The target is a helix-turn-helix transcriptional regulator from Enterobacteriaceae.

Target sequence: MSGILLSQLPKDIPASPLISVKELAILLGRKPQTIRKWLCQNSLPEGLPRPRKLNNKNCWLRTDIESFIAAMFSSNSNF

Starting nanobody, numbered sequentially along its chain: EVQLVESGGGVVQPGRSLRLSCAASGFTLSNYINHWVRQAPGKGLEWIGNIFTSGITVYNPSLKSLVTISRDDSTNTLYLQMNSLRAEDTAIYYCARSRYFPLDGPNLELFDYWGKGTLVTVSS

Backbone model:
Amino acid sequence: MSGILLSQLPKDIPASPLISVKELAILLGRKPQTIRKWLCQNSLPEGLPRPRKLNNKNCWLRTDIESFIAAMFSSNSNF
Amino acid sequence: EVQLVESGGGVVQPGRSLRLSCAASGFTLSNYINHWVRQAPGKGLEWIGNIFTSGITVYNPSLKSLVTISRDDSTNTLYLQMNSLRAEDTAIYYCARSRYFPLDGPNLELFDYWGKGTLVTVSS
């Protein structure tokens, strides 16, 4: 296998400014249905902002989620 | 080709400060989470901290007061500032990237590219 062809595949995939339910689940170590349950029951963890709707899908700003993760990790909170 | 190249290591006296650099090529640092990790002789890997795409930083609690991570987007370079160096800070220092940082903390399996490391020796 040619290492040149593999090594030249594009590697720089820009981070989306918006985070979906699926990506948030990965970042939090949860299942997407857990996130959907939190939304349905209005039981989001403290500090996690409610999403906005874009094309009828729940989305978060990446910067808000990164701030949430940084705060939770620094406070050593568990979920 | 994605590459991370650390520099700035060397021999330094205890109590002094040192800044390490990590030059990135083949990708834009601000599109990823960028980490510093070190490995002392005969020890496992120790995560130092990261900088998120937004510029927010998070640190290993045991090192938080001694280190600062920053990023210069114009030069695509990651930095580690270390202060009040001690003999136990002798290690190979690596930069690495990831797309995710789980809430449970650093998961080195998620770090897809690593530099080769730069040696810092803190010695009288």

All structures and binding effects described here were predicted by computer, not measured in a laboratory.

The first design made the swap Thr53→Asp in the binder's CDR2, where threonine hydrogen-bonded to target Glu66 through its backbone and side chain. This variant was predicted to be a far weaker binder than its parent, the starting nanobody. The model could not place it reliably on the target, probably because aspartate brought a negative charge up against the glutamate. Thr53 stayed.

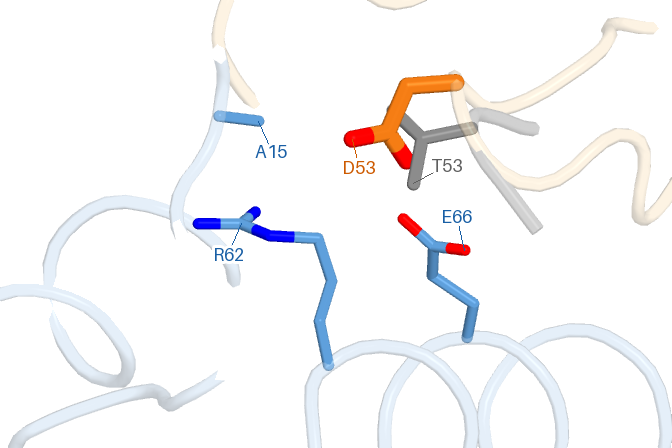
Thr53→Asp, with the old side chain in gray, the new one in orange, and target Ala15, Arg62 and Glu66 in blue. These views use one predicted model apiece and draw its polar contacts as dashes; the description keeps to bonds found in a majority of the models.

Next door, Phe52→His replaced a binder ring that rested on target Glu66 and Ile69. Per the model, binding moved sharply downward relative to the parent. No dependable bound structure emerged, but the smaller, more polar histidine may have been a poor cover for this stretch of helix.

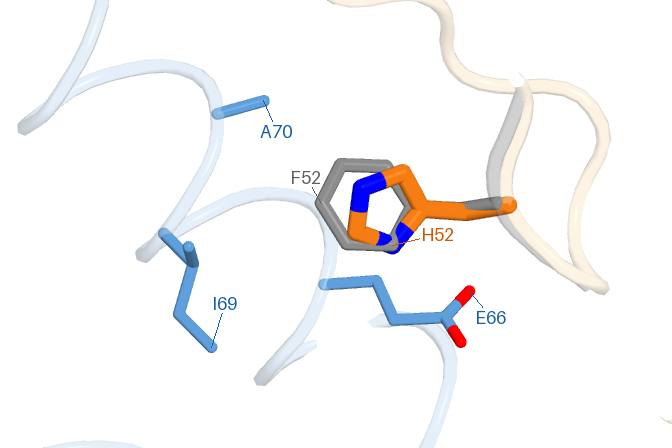
Phe52→His, overlaid on the parent's pose, with target Glu66, Ile69 and Ala70.

Further along CDR2, Val58→Asn changed a residue that touched target Ala70 and Phe73. Set against the parent, the variant was a stronger binder in the prediction, and it became the new parent. Asn58 kept only the Phe73 contact, while the binder's CDR1 rearranged. Its Thr28 and Asn31 gave up hydrogen bonds to target Asp12, Asn31 bonded backbone to backbone with target Ala15, and Tyr32 settled against target Ile13 and Pro14. The gain may therefore have arisen away from the swap itself.

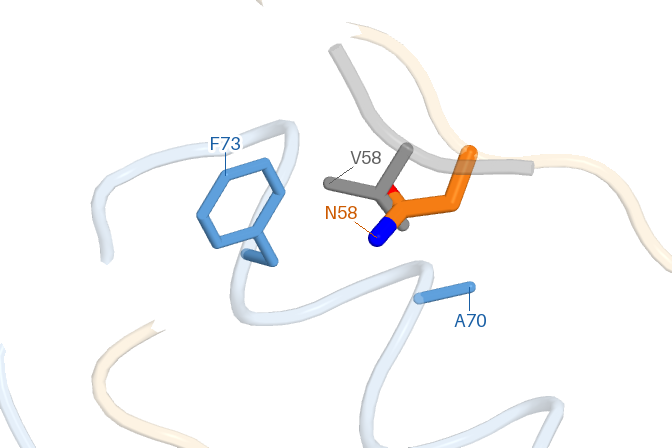
Val58→Asn beside target Ala70 and Phe73.

In CDR3, Arg99→Trp replaced an arginine that lay against target Lys11 and Ala15, hydrogen-bonded to the Ile13 backbone and formed a salt bridge with Glu23, though it sat near the like charge of target Arg62. The variant was predicted to bind far more weakly than the parent. Tryptophan only grazed target Leu27, and the new CDR1 contacts disappeared. Arginine's polar bonds apparently outweighed any repulsion from Arg62.

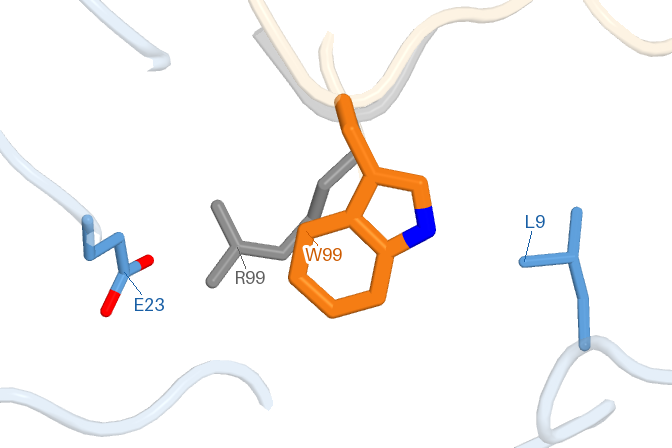
Arg99→Trp, with the parent overlaid on the new pose, near target Leu9 and Glu23.

Glu109→Asp shortened a CDR3 side chain that just brushed target Leu6 and Lys11. Modelled binding fell far below the parent's. Aspartate made no lasting contact, and the binder shifted, losing its CDR1 contacts with target Ile13, Pro14 and Ala15. The glutamate's faint contacts do not explain so large an effect.

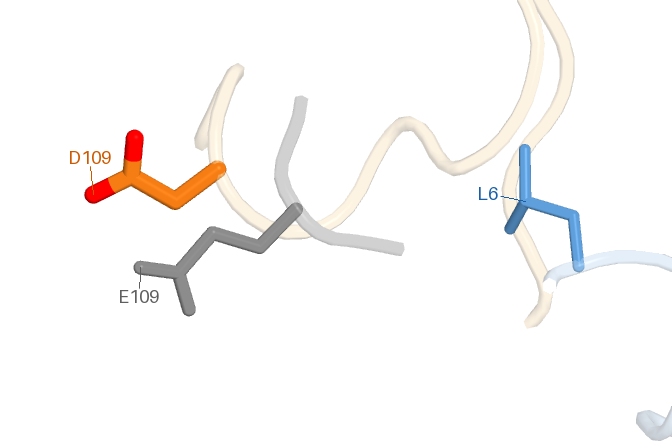
Glu109→Asp near target Leu6.

Thr53→Ala removed the binder hydroxyl that bonded to target Glu66. Compared with the parent, this design was computed to be a much weaker binder. Alanine scarcely reached Glu66, and even the backbone hydrogen bond was gone. Since this swap added no charge, the result suggests that threonine's bonding mattered in its own right.

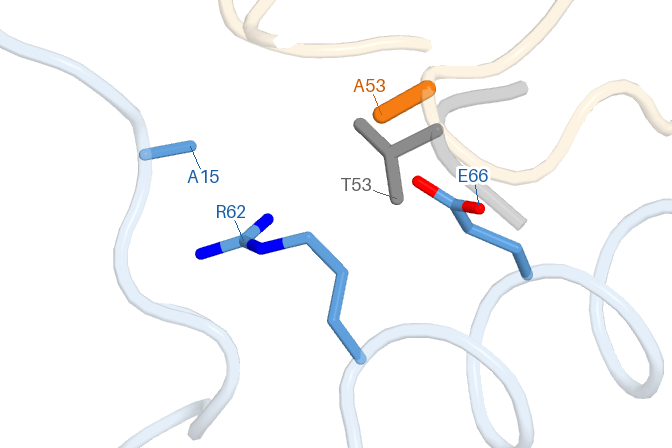
Thr53→Ala with target Ala15, Arg62 and Glu66.

Leu103→Ile altered a CDR3 residue nestled among target Leu28, Ile69, Met72 and Phe79, its backbone hydrogen-bonded to that of target Leu27. The variant was predicted to be a stronger binder than the parent, and the swap was carried forward with Asn58. Isoleucine kept those contacts and added target Phe68, while binder Phe52 reached target Ala70. Moving the branch point closer to the backbone probably gave a better fit to this hydrophobic patch.

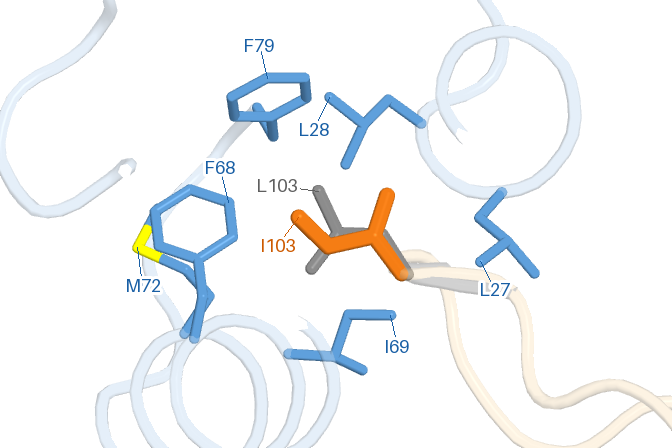
Leu103→Ile among target Leu27, Leu28, Phe68, Ile69, Met72 and Phe79.

Thr53→Tyr put an aromatic ring in place of the binder threonine that leaned on and hydrogen-bonded to target Glu66. Per the model, binding dropped steeply from the parent's level. Tyrosine lay against target Arg62 and Thr63 instead, without the Glu66 bonds. Its hydroxyl was presumably too far from the backbone to stand in for threonine's.

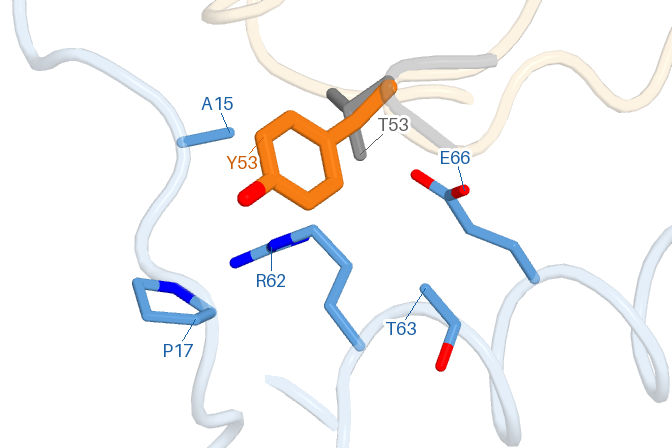
Thr53→Tyr with target Ala15, Pro17, Arg62, Thr63 and Glu66.

Leu110→Trp enlarged a CDR3 residue that touched target Leu6. Set against the parent, the variant was expected to be a weaker binder. Tryptophan moved onto target Ile26, and the salt bridges from binder Arg97 to target Asp12 and from binder Arg99 to target Glu23 were lost. Making room for the ring may have disturbed the rest of the loop.

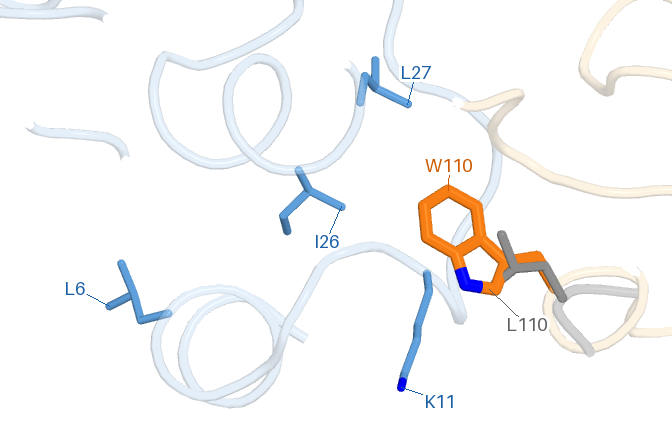
Leu110→Trp with target Leu6, Lys11, Ile26 and Leu27.

Phe52→Leu exchanged the binder ring, which now rested on target Glu66 and Ala70, for an aliphatic side chain. This design was predicted to be a far weaker binder than the parent. Leucine touched Glu66 but not Ala70, and some CDR1 contacts and the binder's Arg97 salt bridge were also lost. Hydrophobicity alone seemed insufficient here.

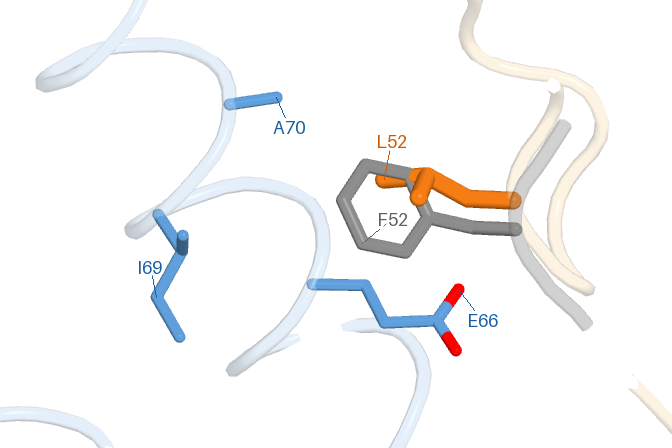
Phe52→Leu beside target Glu66, Ile69 and Ala70.

Phe52→Ile put a beta-branched side chain at the same binder position, facing target Glu66 and Ala70. Computed binding moved far downward relative to the parent, and the model found no convincing arrangement for the complex. Together with the histidine and leucine results, this pointed to a need for phenylalanine's broad, flat, nonpolar ring.

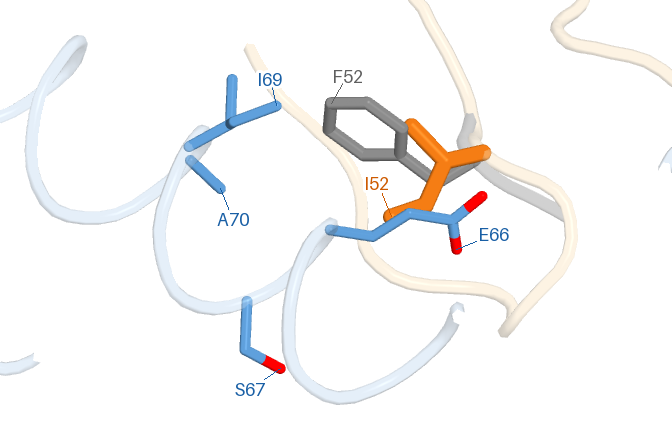
Phe52→Ile, overlaid on the parent's pose, with target Glu66, Ser67, Ile69 and Ala70.

Phe101→Met changed a CDR3 ring that sat against target Ile69. Beside the parent, the variant was a much weaker binder in the model. Methionine only skimmed target Leu27 and Ile69, and binder Phe52 and Thr53 lost some of their packing. The rigid ring may have braced the neighbouring CDR2 in a way that a flexible chain could not.

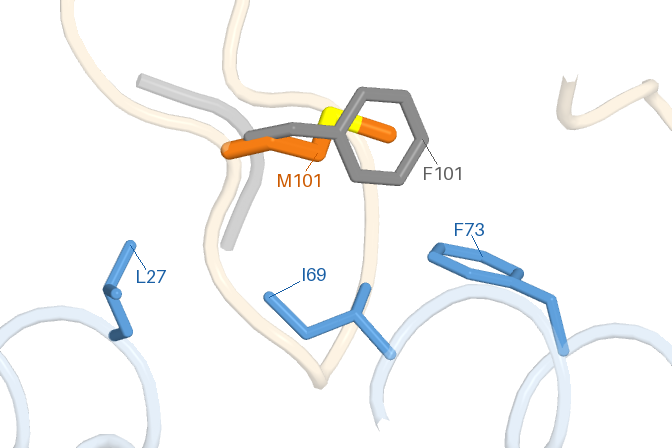
Phe101→Met with target Leu27, Ile69 and Phe73.

Ser54→Leu replaced a CDR2 serine that touched target Thr63 and hydrogen-bonded to Glu66 through its backbone and side chain. The variant was predicted to bind more weakly than the parent. Leucine still touched Thr63 but no longer bonded to Glu66, and CDR1 contacts loosened. New hydrogen bonds from binder Arg99 apparently did not make up for these losses.

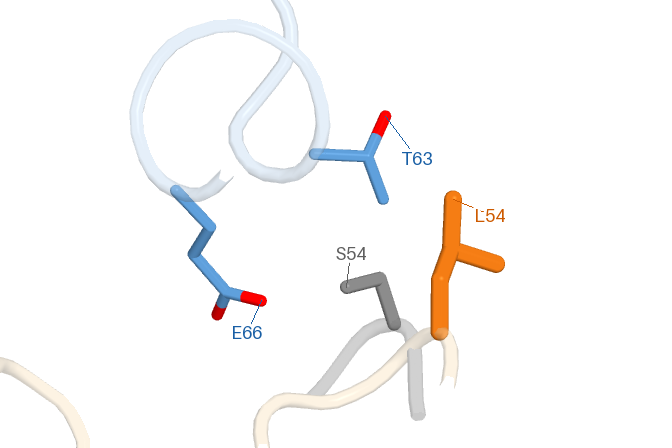
Ser54→Leu beside target Thr63 and Glu66.

Asn58→Asp placed a charge on the binder residue that lay against target Phe73. Per the model, binding fell far below that of the parent, and no reliable bound structure was found. Because the two side chains are nearly the same shape, the likely cause was the cost of holding a carboxylate against a nonpolar surface. Asn58 stayed.

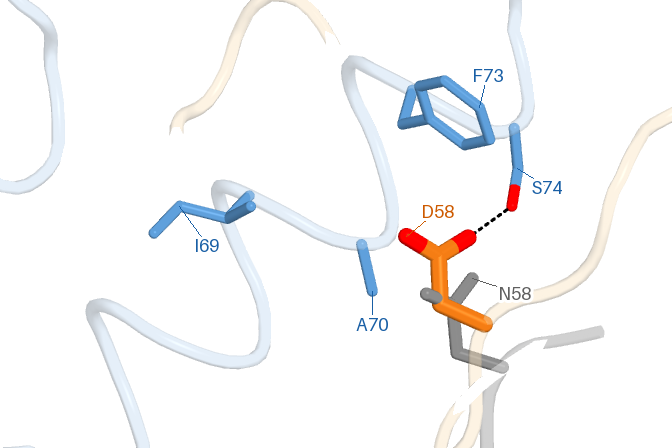
Asn58→Asp with target Ile69, Ala70, Phe73 and Ser74.

Tyr100→Trp altered a CDR3 residue that contacted target Leu9, Glu23 and Leu27 and hydrogen-bonded to the Pro10 backbone. Set against the parent, this design was a weaker predicted binder. Tryptophan spread further, onto target Pro10, Ile19 and Arg62, but lost the hydrogen bond, and CDR1 lost contacts with target Ile13, Pro14 and Ala15. Wider local contact seemed not to repay those losses.

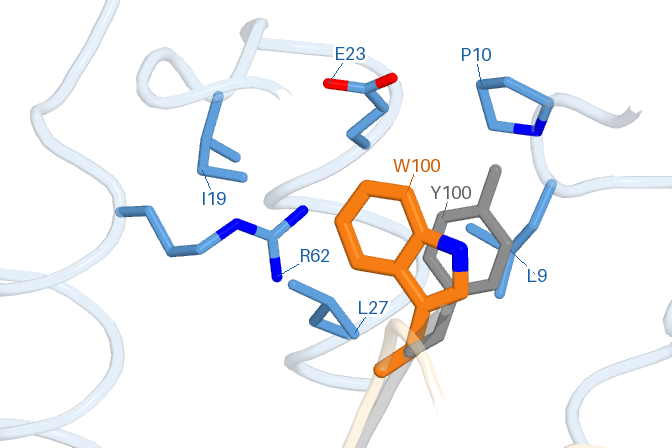
Tyr100→Trp among target Leu9, Pro10, Ile19, Glu23, Leu27 and Arg62.

Pro102→Leu replaced a CDR3 proline that touched target Leu6. The variant was predicted to be a stronger binder than the parent, and Leu102 joined Asn58 and Ile103 in the new parent. Leucine kept Leu6 and also reached target Ile26 and Leu27. Elsewhere, binder Phe52 and Asn58 gained packing, while binder Ile103 and Pro106 lost some. The longer nonpolar side chain probably helped by covering hydrophobic surface beyond proline's reach.

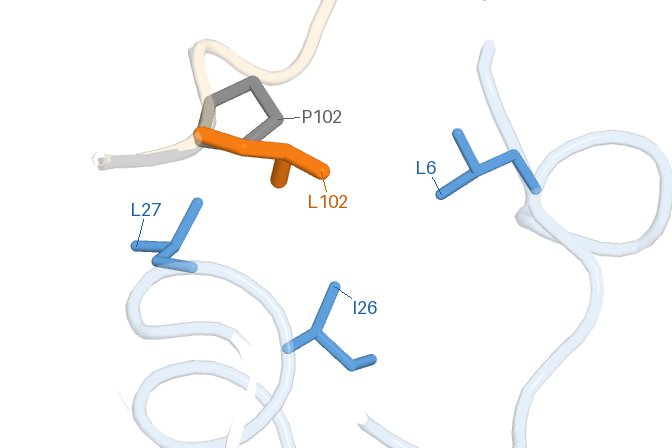
Pro102→Leu with target Leu6, Ile26 and Leu27.

Arg99→His changed the binder arginine that touched target Lys11 and Ala15, bonded to the Ile13 backbone and paired with Glu23. Modelled binding moved downward relative to the parent. Histidine still touched Lys11 and Ala15 and found hydrogen bonds to target Asp12 and Arg62, but the Ile13 bond and the salt bridge were gone. A short, mostly neutral side chain presumably could not replace them.

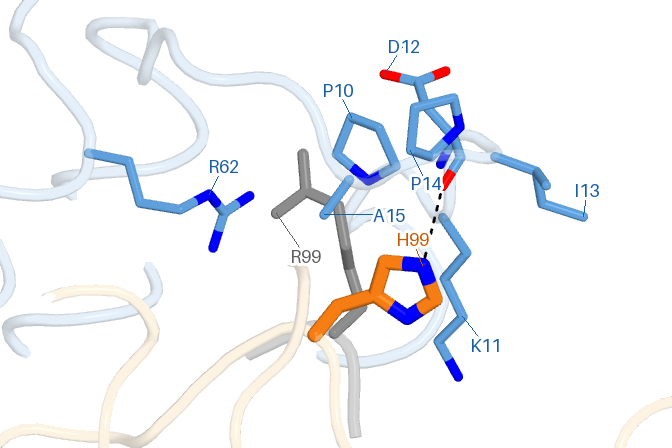
Arg99→His with target Pro10 through Ala15 and Arg62.

Arg99→Tyr put a larger ring in place of the same binder arginine, with its bonds to target Ile13 and Glu23. Compared with the parent, the variant was computed to be a far weaker binder. Tyrosine lay against target Ala15 and Arg62 and hydrogen-bonded to Ser16 and Arg62, while binder Tyr32 lost its packing. Every replacement at position 99 had given up the Glu23 salt bridge and the Ile13 bond, a likely common cause, and the bulkier rings fared worse.

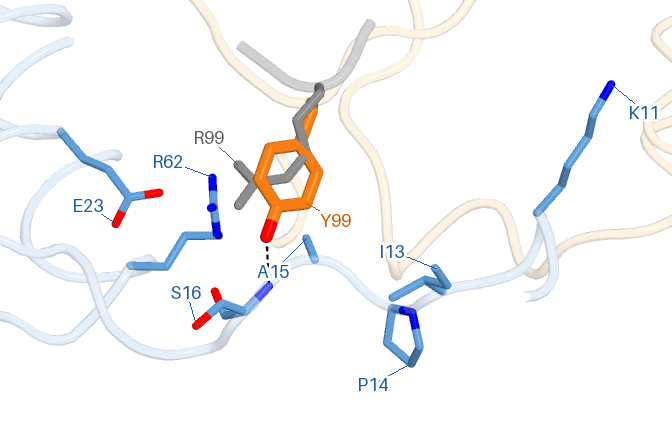
Arg99→Tyr with target Lys11, Ile13, Pro14, Ala15, Ser16, Glu23 and Arg62.

The best design overall carried Val58→Asn, Pro102→Leu and Leu103→Ile. It was predicted to bind far more strongly than the starting nanobody, with a confidently modelled interface.

Final sequence: EVQLVESGGGVVQPGRSLRLSCAASGFTLSNYINHWVRQAPGKGLEWIGNIFTSGITNYNPSLKSLVTISRDDSTNTLYLQMNSLRAEDTAIYYCARSRYFLIDGPNLELFDYWGKGTLVTVSS

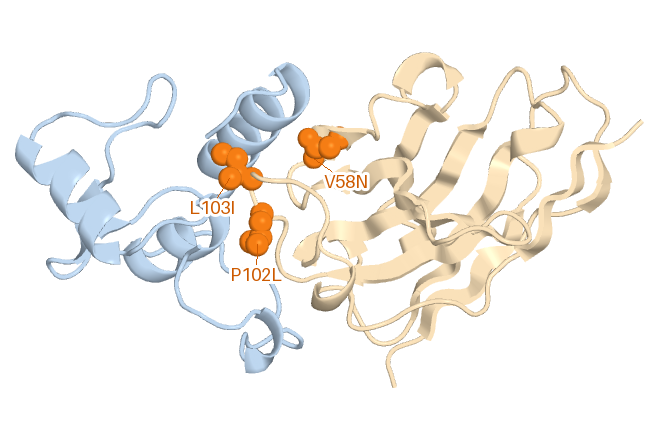
The final complex, with the target in pale blue, the binder in pale orange and the side chains that differ from the start as orange spheres.

Against this target, the predictions favored a binder whose CDR2 gripped the helix around target Glu66, with phenylalanine at position 52 and small hydroxyl side chains at 53 and 54 to bond to the glutamate. At binder position 58, beside target Phe73, they preferred neutral asparagine to valine or aspartate. In CDR3, they favored arginine at 99 to pair with target Glu23, tyrosine at 100 to bond to the target's Pro10 backbone, and phenylalanine at 101 against target Ile69. Branched aliphatic side chains did best at the next positions, with leucine at 102 spanning target Leu6, Ile26 and Leu27, and isoleucine at 103 among target Leu28, Met72 and Phe79.

The predictions argued against aspartate at binder positions 53, 58 and 109, rings at 53 and 99, tryptophan at 100 and 110, and smaller or more flexible substitutes for the phenylalanines at 52 and 101. Many of the swaps that lowered predicted binding also loosened the hold of binder Asn31 and Tyr32 on the target's Ile13 to Ala15 loop, so those contacts appeared worth preserving even when the swap lay elsewhere.